Interviewer: The target is an XRE family transcriptional regulator from Butyricimonas: MKTKVQLYTSEKAKQYRLDADMSLRYLGDCLNVSHTFIHDVEDPEKDQAYNLNHINELAKIFKCTLWDFIPEKPL

The starting design is an antibody Fv: VH: EVQLEESGGGLVTPGGSLRLSCAASGYTFSLYNMSWVRQTPEKRLEWVAFILLSPDSESYPDTVKGRFTISRDDAKNTLYLQMSSLQSEDTAMYYCTRKEKGVLEYWGRGTTLTVSS VL: QAVVTQESALTTSPGETVTLTCRSSTGAVNTDYLENWVQEKPDHLFTGLIGAEGTRLAGVPVRFSGSLIGGKAALTITGAQTEDEAIYFCALSLNGPKVFGGGTKLTVL

Predicted structure:
Amino acid sequence: MKTKVQLYTSEKAKQYRLDADMSLRYLGDCLNVSHTFIHDVEDPEKDQAYNLNHINELAKIFKCTLWDFIPEKPL
Amino acid sequence: EVQLEESGGGLVTPGGSLRLSCAASGYTFSLYNMSWVRQTPEKRLEWVAFILLSPDSESYPDTVKGRFTISRDDAKNTLYLQMSSLQSEDTAMYYCTRKEKGVLEYWGRGTTLTVSS
Amino acid sequence: QAVVTQESALTTSPGETVTLTCRSSTGAVNTDYLENWVQEKPDHLFTGLIGAEGTRLAGVPVRFSGSLIGGKAALTITGAQTEDEAIYFCALSLNGPKVFGGGTKLTVL
């Protein structure tokens, strides 16, 4: 089970991925991880979560700020 | 209530230019990705541009790349489509759309562009 | 150039389950594709319903669901209602331009 913060990050990243018309495989390739990892990170029932290095790379890929993936206040 | 209103359509001759506008209301415009889709006289839908919130995020199909430019002015809650080198194949009803989780959720009522000699 | 093909018309009855399909000329529609389903009602009233990976937006009735079946994208309406009579367009993206199908006219009698 993901924590609330991990779910927030996963949901924001999924929104960016879908709005950019990126498949799980395409994003996995961009992050140099498997598409299965992306699938599991996006599954709220799984334990997999993005780490800080992933978040940094997501911000580069989507040309946004790391703050887009991190809630302003603790959850 | 989310509302999208396109304007700026009209009649132009081949090779001409025109700018479409889409006025948005009922939501925080600056937080959403936007797109332009057109419907041809044959009733076929064609994607023509999208713009994401990040810089340099504009994307186009090859059929319009280099001729069309999507842009947004968040202070005015307005999406634009600048079109140049217009051809008869660009004749269509043009819709602006708001994206949500990859879905073209809300559409305007459209504005008609006719390119005719 | 990709061609996206849909049934031109389907007829169903209230309470029935109906499935609309969407095929690509570029190959079997798998998870490398992102699908989108759009409803058109008279007069030119377009609304997005369903996205890739089972995405359903708030306000879309639960009777609408999206899936990948047999190498095609599918929109299933479980328990069709008369207000579901409309034209349904699918769009497919494979790491590039989004391509729309020709639309399926659904009649509910």
């Amino acid at each position: 089970m993901k924590t609330k913060v991990q779910l927030y990050t996963s949901e924001k990243a999924k929104q960016y991925r879908l709005d950019a018309d990126m498949s799980l495989r395409y994003l996995g390739d961009c992050l140099n991880v498997s598409h299965t990892f992306i699938h599991d990170v996006e599954d709220p029932e799984k334990d997999q979560a993005y780490n800080l290095n992933h978040i940094n790379e997501l911000a580069k890929i989507f040309k946004c700020t790391l703050w887009d993936f991190i809630p302003e206040k603790p959850l | 209530e989310v509302q999208l209103e396109e304007s700026g359509g009209g009649l132009v001759t081949p090779g001409g230019s025109l700018r479409l506008s889409c006025a948005a209301s009922g939501y925080t415009f600056s937080l959403y990705n936007m797109s332009w889709v057109r419907q041809t006289p044959e009733k076929r839908l064609e994607w023509v541009a999208f713009i994401l919130l990040s810089p340099d995020s504009e994307s186009y199909p090859d059929t319009v790349k280099g001729r069309f430019t999507i842009s947004r002015d968040d202070a005015k809650n307005t999406l634009y489509l600048q079109m140049s080198s217009l051809q008869s194949e660009d004749t269509a009803m043009y819709y602006c759309t708001r994206k949500e989780k990859g879905v073209l959720e809300y559409w305007g009522r459209g504005t008609t562009l006719t390119v005719s000699s | 150039q990709a061609v996206v093909t849909q049934e031109s018309a389907l007829t169903t009855s209230p309470g029935e389950t109906v499935t609309l399909t969407c095929r690509s000329s570029t190959g079997a529609v798998n998870t490398d594709y992102l699908e989108n389903w759009v409803q058109e009602k008279p007069d030119h009233l377009f609304t997005g319903l369903i996205g890739a990976e089972g995405t359903r937006l708030a306000g879309v009735p639960v009777r609408f669901s999206g899936s990948l079946i047999g190498g095609k994208a599918a929109l299933t309406i479980t328990g069709a209602q008369t207000e579901d009579e409309a034209i349904y367009f699918c769009a497919l993206s494979l790491n590039g331009p989004k391509v729309f199908g020709g639309g399926t006219k659904l009649t509910v009698l």

How does it sit?

Designer: Numbering runs sequentially along each chain, and residues without a VH or VL label are the target's. The Fv gathers around a helix end and the following loop. VH N33, K99, K101 and G102 hydrogen-bond to D19, while VH K99 and VL K98 form salt bridges with D21. On the flanks, VH S54 reaches F62 and K63, VL D32 pairs with R25, and VL E53 with R17. All structures and binding changes here are computed, with no measurement to confirm them.

Interviewer: How would you categorise VL D32I/T55V/N95Q?

Designer: Strongly affinity-reducing, by prediction. No reliable pose emerges. Isoleucine cannot keep VL D32's salt bridge with R25, a plausible cost, though the other changes may contribute.

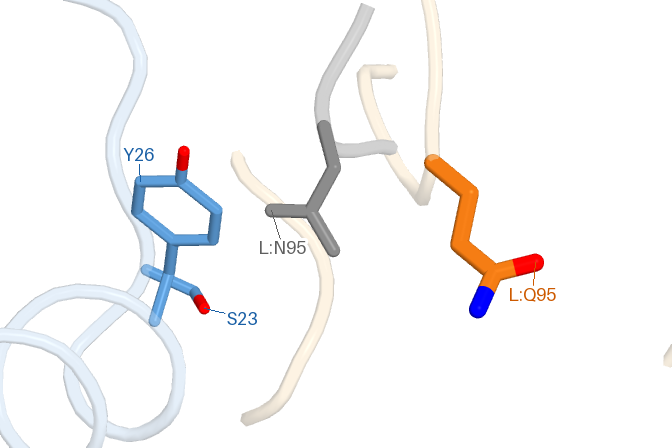
VL N95Q is overlaid on the parent pose near S23 and Y26, with old side chains gray, new ones orange and target residues blue. Each close-up shows one of several predicted models, with close polar atoms joined by dashes; the text follows the consensus of the predictions, so the two can differ.

Interviewer: Is VH P55D/E100T/G102H a stronger or weaker binder?

Designer: Much weaker, as modelled, with an uncertain placement. VH P55 and E100 only graze the target, whereas VH G102 bonds to D19 through its backbone. These contacts don't single out a cause.

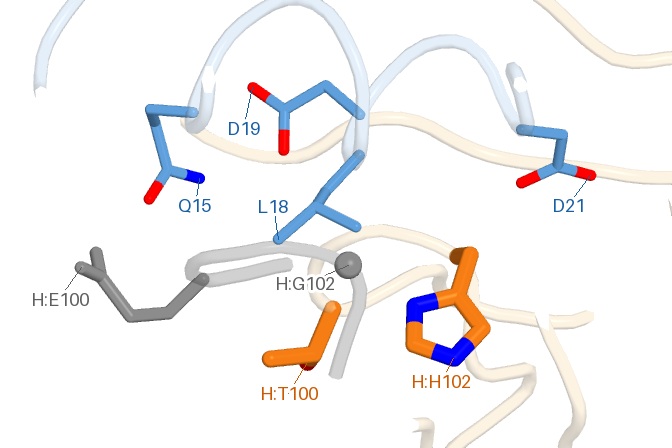
VH G102H/E100T appears with Q15, L18, D19 and D21.

Interviewer: True or false: VH D56T/K101I with VL D32E boosts affinity.

Designer: False; predicted affinity drops sharply, and the pose is unresolved. Glutamate keeps the charge facing R25 but lengthens its reach, while isoleucine adds branching beside VH K101's backbone bond to D19. Either might disturb the fit.

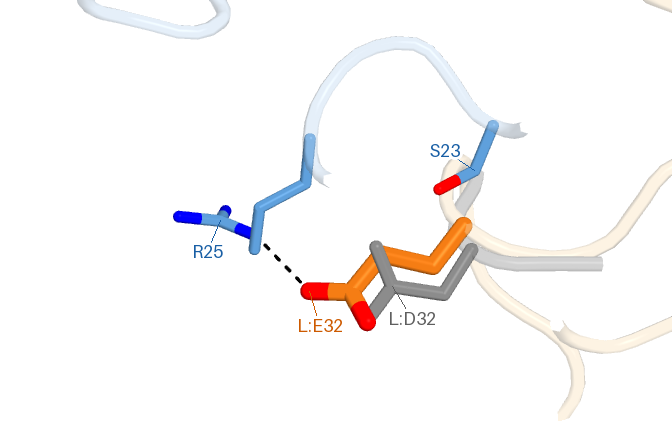
VL D32E appears with S23 and R25.

Interviewer: What would you expect from VH P55D/G102S with VL D32Y?

Designer: Expect far weaker binding, with no dependable pose. Tyrosine removes the charge paired with R25, and replacing proline and glycine may reshape both VH loops.

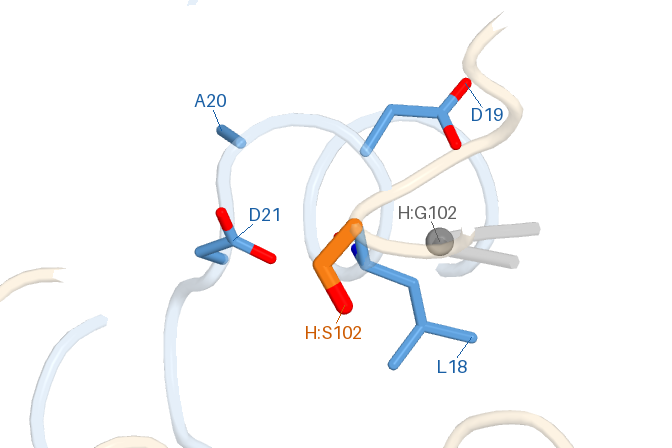
VH G102S is overlaid on the parent pose near L18, D19, A20 and D21.

Interviewer: Does VH N33E with VL E53Q/S93D improve on the parent sequence?

Designer: No, predicted affinity is far poorer, and the model cannot place the antibody convincingly. Acids replace neutral residues touching D19 and D21, which suggests repulsion. VL E53Q also gives up the charge paired with R17.

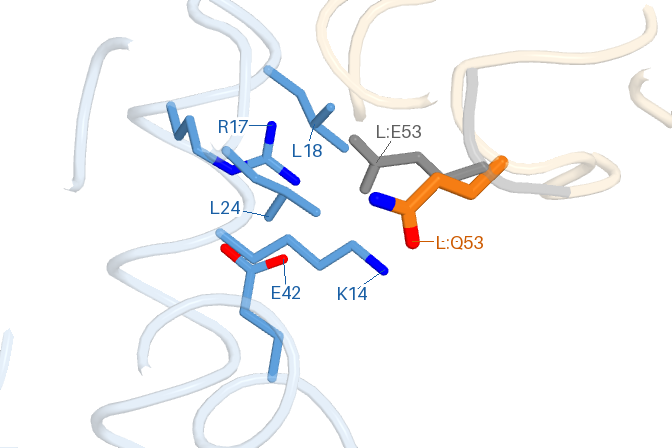
VL E53Q is overlaid on the parent pose near K14, R17, L18, L24 and E42.

Interviewer: Where do you place VH E100R/G102H with VL T31Y?

Designer: Affinity-neutral, by prediction. VL Y31 rests against L24, H35 and H39, where threonine only brushed S23. VH H102 trades the bond to D19 for a backbone bond with L18, and VH R100 makes no lasting contact. VH S54 loses F62 and K63, so gains and losses may cancel. The parent sequence stays.

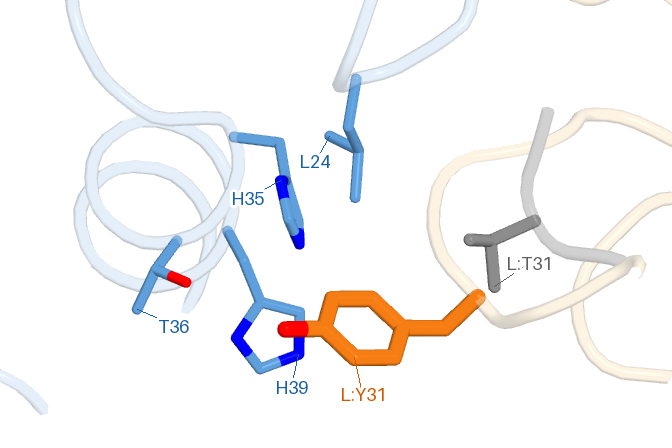
VL T31Y appears with L24, H35, T36 and H39.

Interviewer: Stronger or weaker with VH L53K/K101R and VL N95D?

Designer: Stronger, as modelled, and this becomes the parent sequence. VH K53 lies against Y16, which leucine did not steadily touch; lysine's long hydrocarbon stem suits an aromatic face. VH R101 keeps the backbone bond to D19, and VL D95 adds a hydrogen bond to S23 while still touching Y26. VH L52 also gains Y16, and VH F50 gains A20. No single change can take the credit.

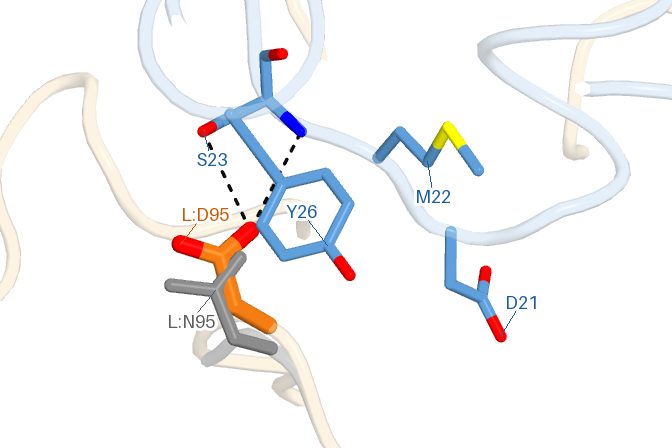
VL N95D appears with D21, M22, S23 and Y26.

Interviewer: True or false: VH L52F/G102S with VL G96I raises affinity.

Designer: False; computed affinity falls steeply, leaving no credible pose. VH L52 fits against Y16, D19 and A20, where a ring might be too bulky. Losing two glycines could also strain the loops.

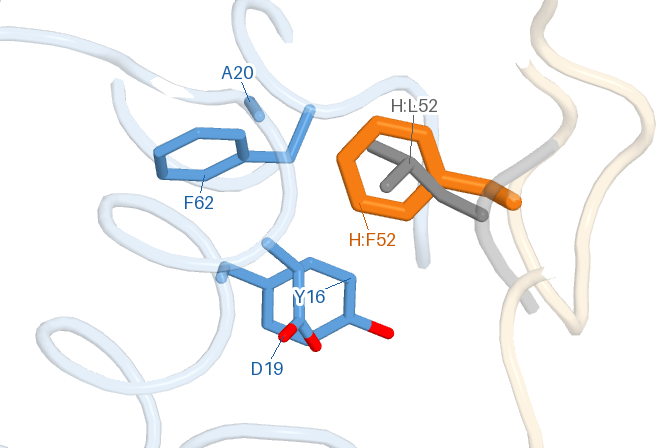
VH L52F appears with Y16, D19, A20 and F62.

Interviewer: What do you expect from VH G102S with VL S93L/L94Y?

Designer: Expect weaker binding. VL L93 presses on D21, which serine hardly reached, and VL Y94 finds no stable partner. VH S102 bonds to L18's backbone instead of to D19. Although VL D32 gains S23 and L24, VH L52 loses Y16 and VH K99 loosens on D19, which may outweigh that.

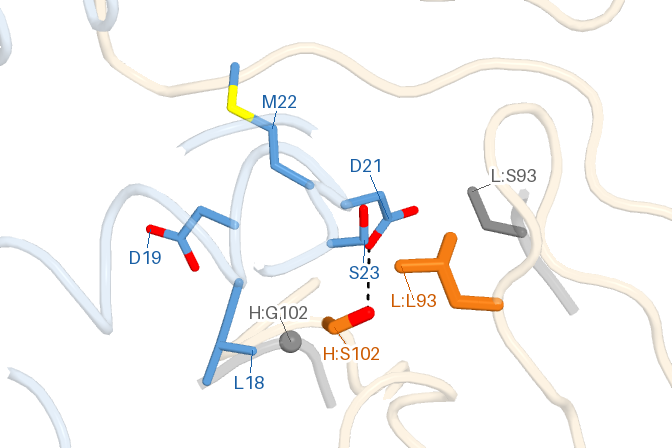
VH G102S and VL S93L appear with L18, D19, D21, M22 and S23.

Interviewer: Does VH F50Y/K99H with VL T55I give better affinity?

Designer: No, far poorer by prediction, and the pose is doubtful. Histidine is shorter than lysine and mostly uncharged, so it probably cannot replace VH K99 against D19 and D21. Tyrosine's hydroxyl might also crowd the contact with A20.

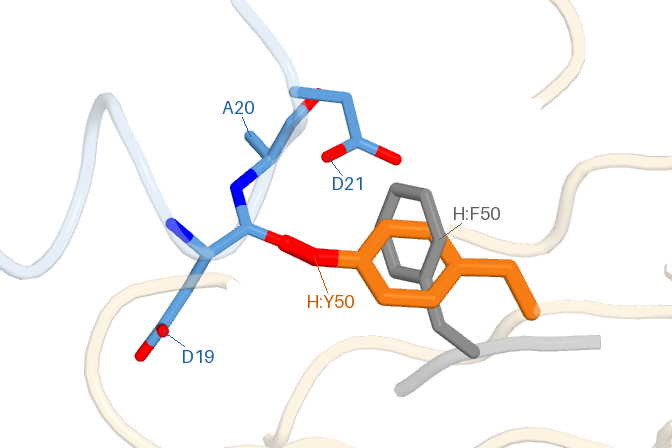
VH F50Y appears with D19, A20 and D21.

Interviewer: How would you class VL S93P/D95S/K98W?

Designer: Heavily affinity-reducing in the model, which settles on no pose. Tryptophan cannot make VL K98's salt bridge to D21, proline constrains the loop, and serine may fall short of S23 and Y26.

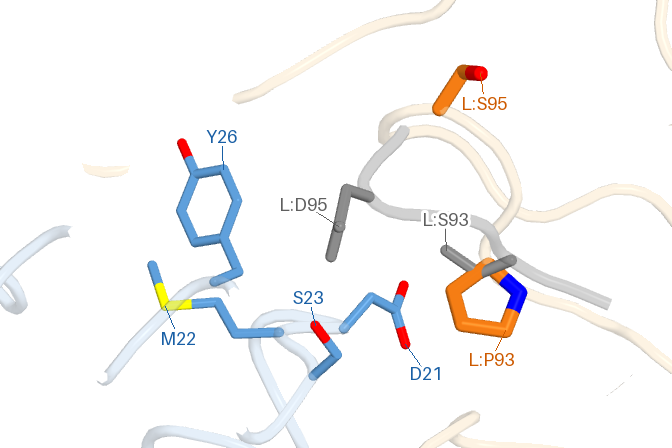
VL D95S/S93P is overlaid on the parent pose near D21, M22, S23 and Y26.

Interviewer: Is VH G102S alone stronger or weaker?

Designer: Predicted to be much weaker. Serine touches L18 and hydrogen-bonds to D21, but the backbone bond to D19 goes, VH L52 and K53 leave Y16, and VH S54 leaves C64. The antibody seems to shift at the expense of its VH contacts. Size alone is no explanation, since the neutral design carries histidine here, albeit with other changes.

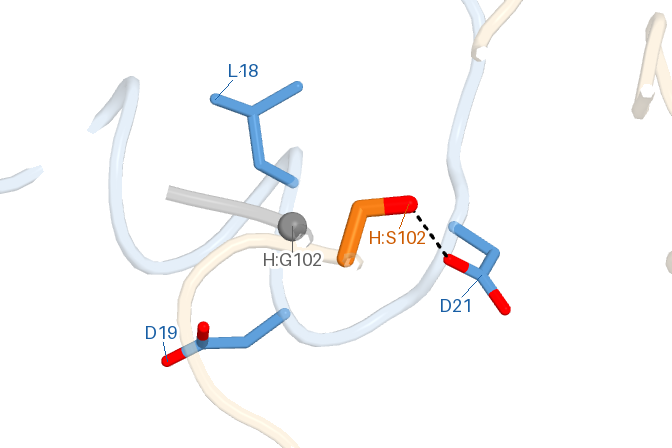
VH G102S appears with L18, D19 and D21.

Interviewer: True or false: VH F50R/S54G/P55R boosts affinity.

Designer: False; predicted affinity goes down. VH R50 swaps packing on A20 for a bond to its backbone and a salt bridge with D21. But VH G54 lets go of F62, K63 and C64, VH R55 engages nothing steadily, and VH L52 loses Y16, D19 and A20. The added charge pairing apparently cannot repay that packing.

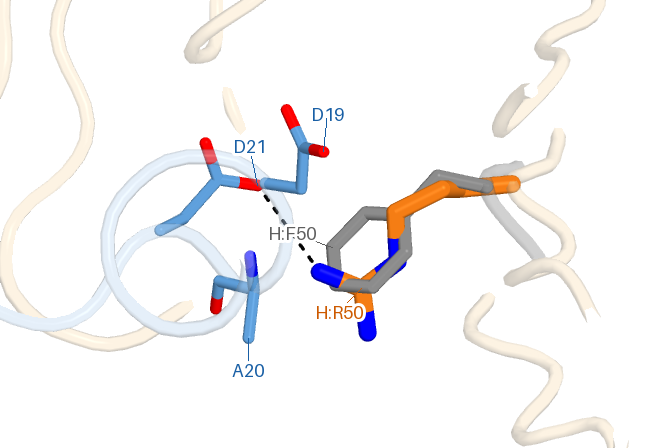
VH F50R appears with D19, A20 and D21.

Interviewer: What should we expect from VL D95E?

Designer: Expect much weaker binding, with no trustworthy pose. Aspartate bonds to S23 and touches Y26. Glutamate has the same charge and one more methylene, so its length probably fits badly here.

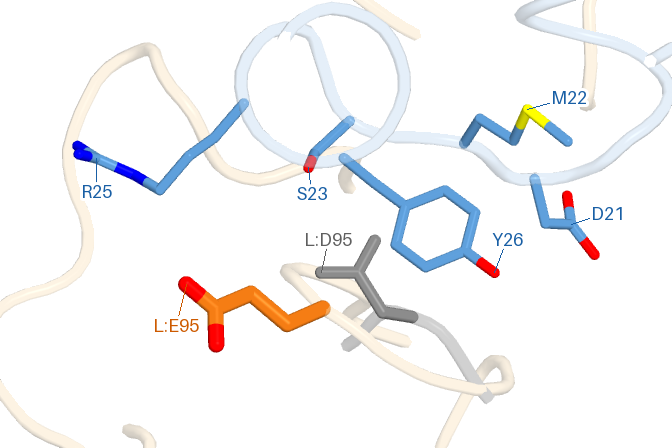
VL D95E appears with D21, M22, S23, R25 and Y26.

Interviewer: Does VH N33S with VL S93L/K98R improve on the parent sequence?

Designer: Yes, predicted affinity is far better, making this the new parent sequence. The smaller VH S33 still bonds to D19, VL R98 retains the salt bridge with D21, and VL L93 covers D21 and M22, where serine made only glancing contact. VH F50 gains D21, VH L52 gains F62, and VH S54 bonds to K63's backbone. VL E53 sits clear of the like-charged E42, though VL D95 loses S23 and Y26. A snugger fit around D21 may explain the gain, but no change is isolated.

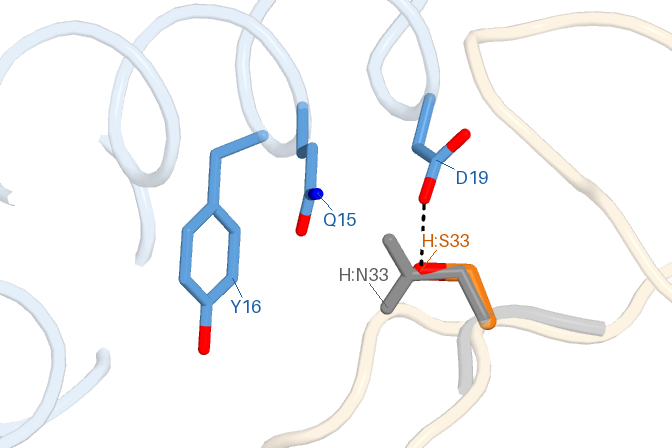
VH N33S appears with Q15, Y16 and D19.

Interviewer: And how would you categorise VH S57I?

Designer: Affinity-enhancing, by prediction, so it is carried forward. Serine only skims F62 and K63, while isoleucine packs against both, plausibly because it suits an aromatic ring and lysine's hydrocarbon stem. VH S54 gains Y16 and VH D56 gains K63, although VH L52's contact with F62 and the bond to K63's backbone disappear.

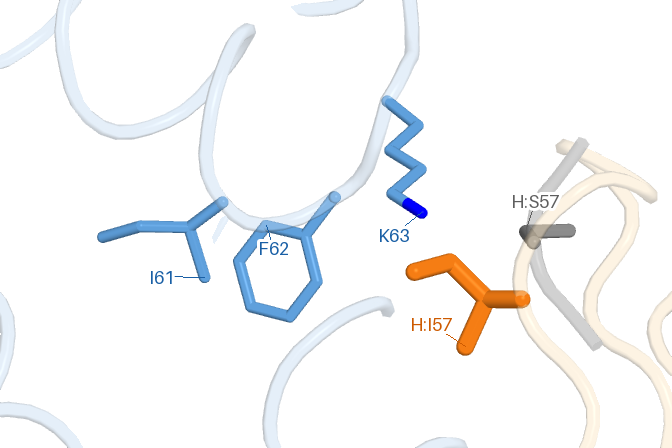
VH S57I appears with I61, F62 and K63.

Interviewer: Which design comes out best overall?

Designer: That last one, predicted to bind far better than the start, with a confidently modelled interface. It carries VH N33S/L53K/S57I/K101R and VL S93L/N95D/K98R: VH: EVQLEESGGGLVTPGGSLRLSCAASGYTFSLYSMSWVRQTPEKRLEWVAFILKSPDIESYPDTVKGRFTISRDDAKNTLYLQMSSLQSEDTAMYYCTRKERGVLEYWGRGTTLTVSS VL: QAVVTQESALTTSPGETVTLTCRSSTGAVNTDYLENWVQEKPDHLFTGLIGAEGTRLAGVPVRFSGSLIGGKAALTITGAQTEDEAIYFCALLLDGPRVFGGGTKLTVL

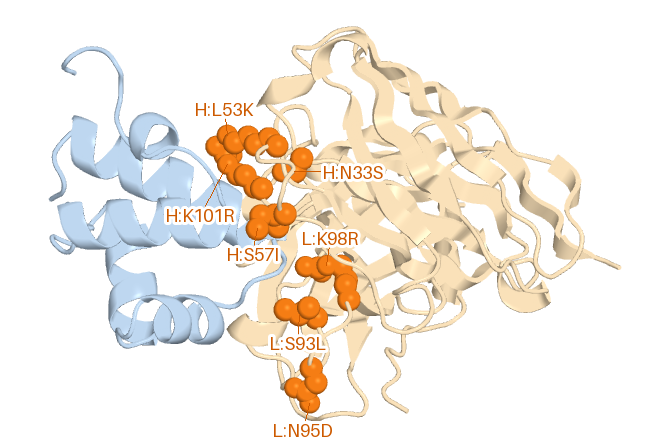
The final complex shows the target in pale blue, the binder in pale orange and changed side chains as orange spheres.

Interviewer: What does this target want from a binder?

Designer: The predictions favor a hold on D19 and D21: a small hydrogen-bonding side chain at VH 33, lysine at VH 99, glycine at VH 102 and a positive charge at VL 98. Around that, they favor nonpolar packing from VH F50 and L52 near A20, VH K53's stem on Y16, VH I57 on F62 and K63, and VL L34 and L93 near D21. VH S54 keeps its bond to F62's backbone, and VL D32 its pairing with R25.

The clearest changes to avoid are serine at VH 102 and glutamate at VL 95, each harmful alone in the models. Evidence from combined changes also argues against placing acids beside D19 and D21, removing the positive charges there, or trading away VH packing for an extra salt bridge.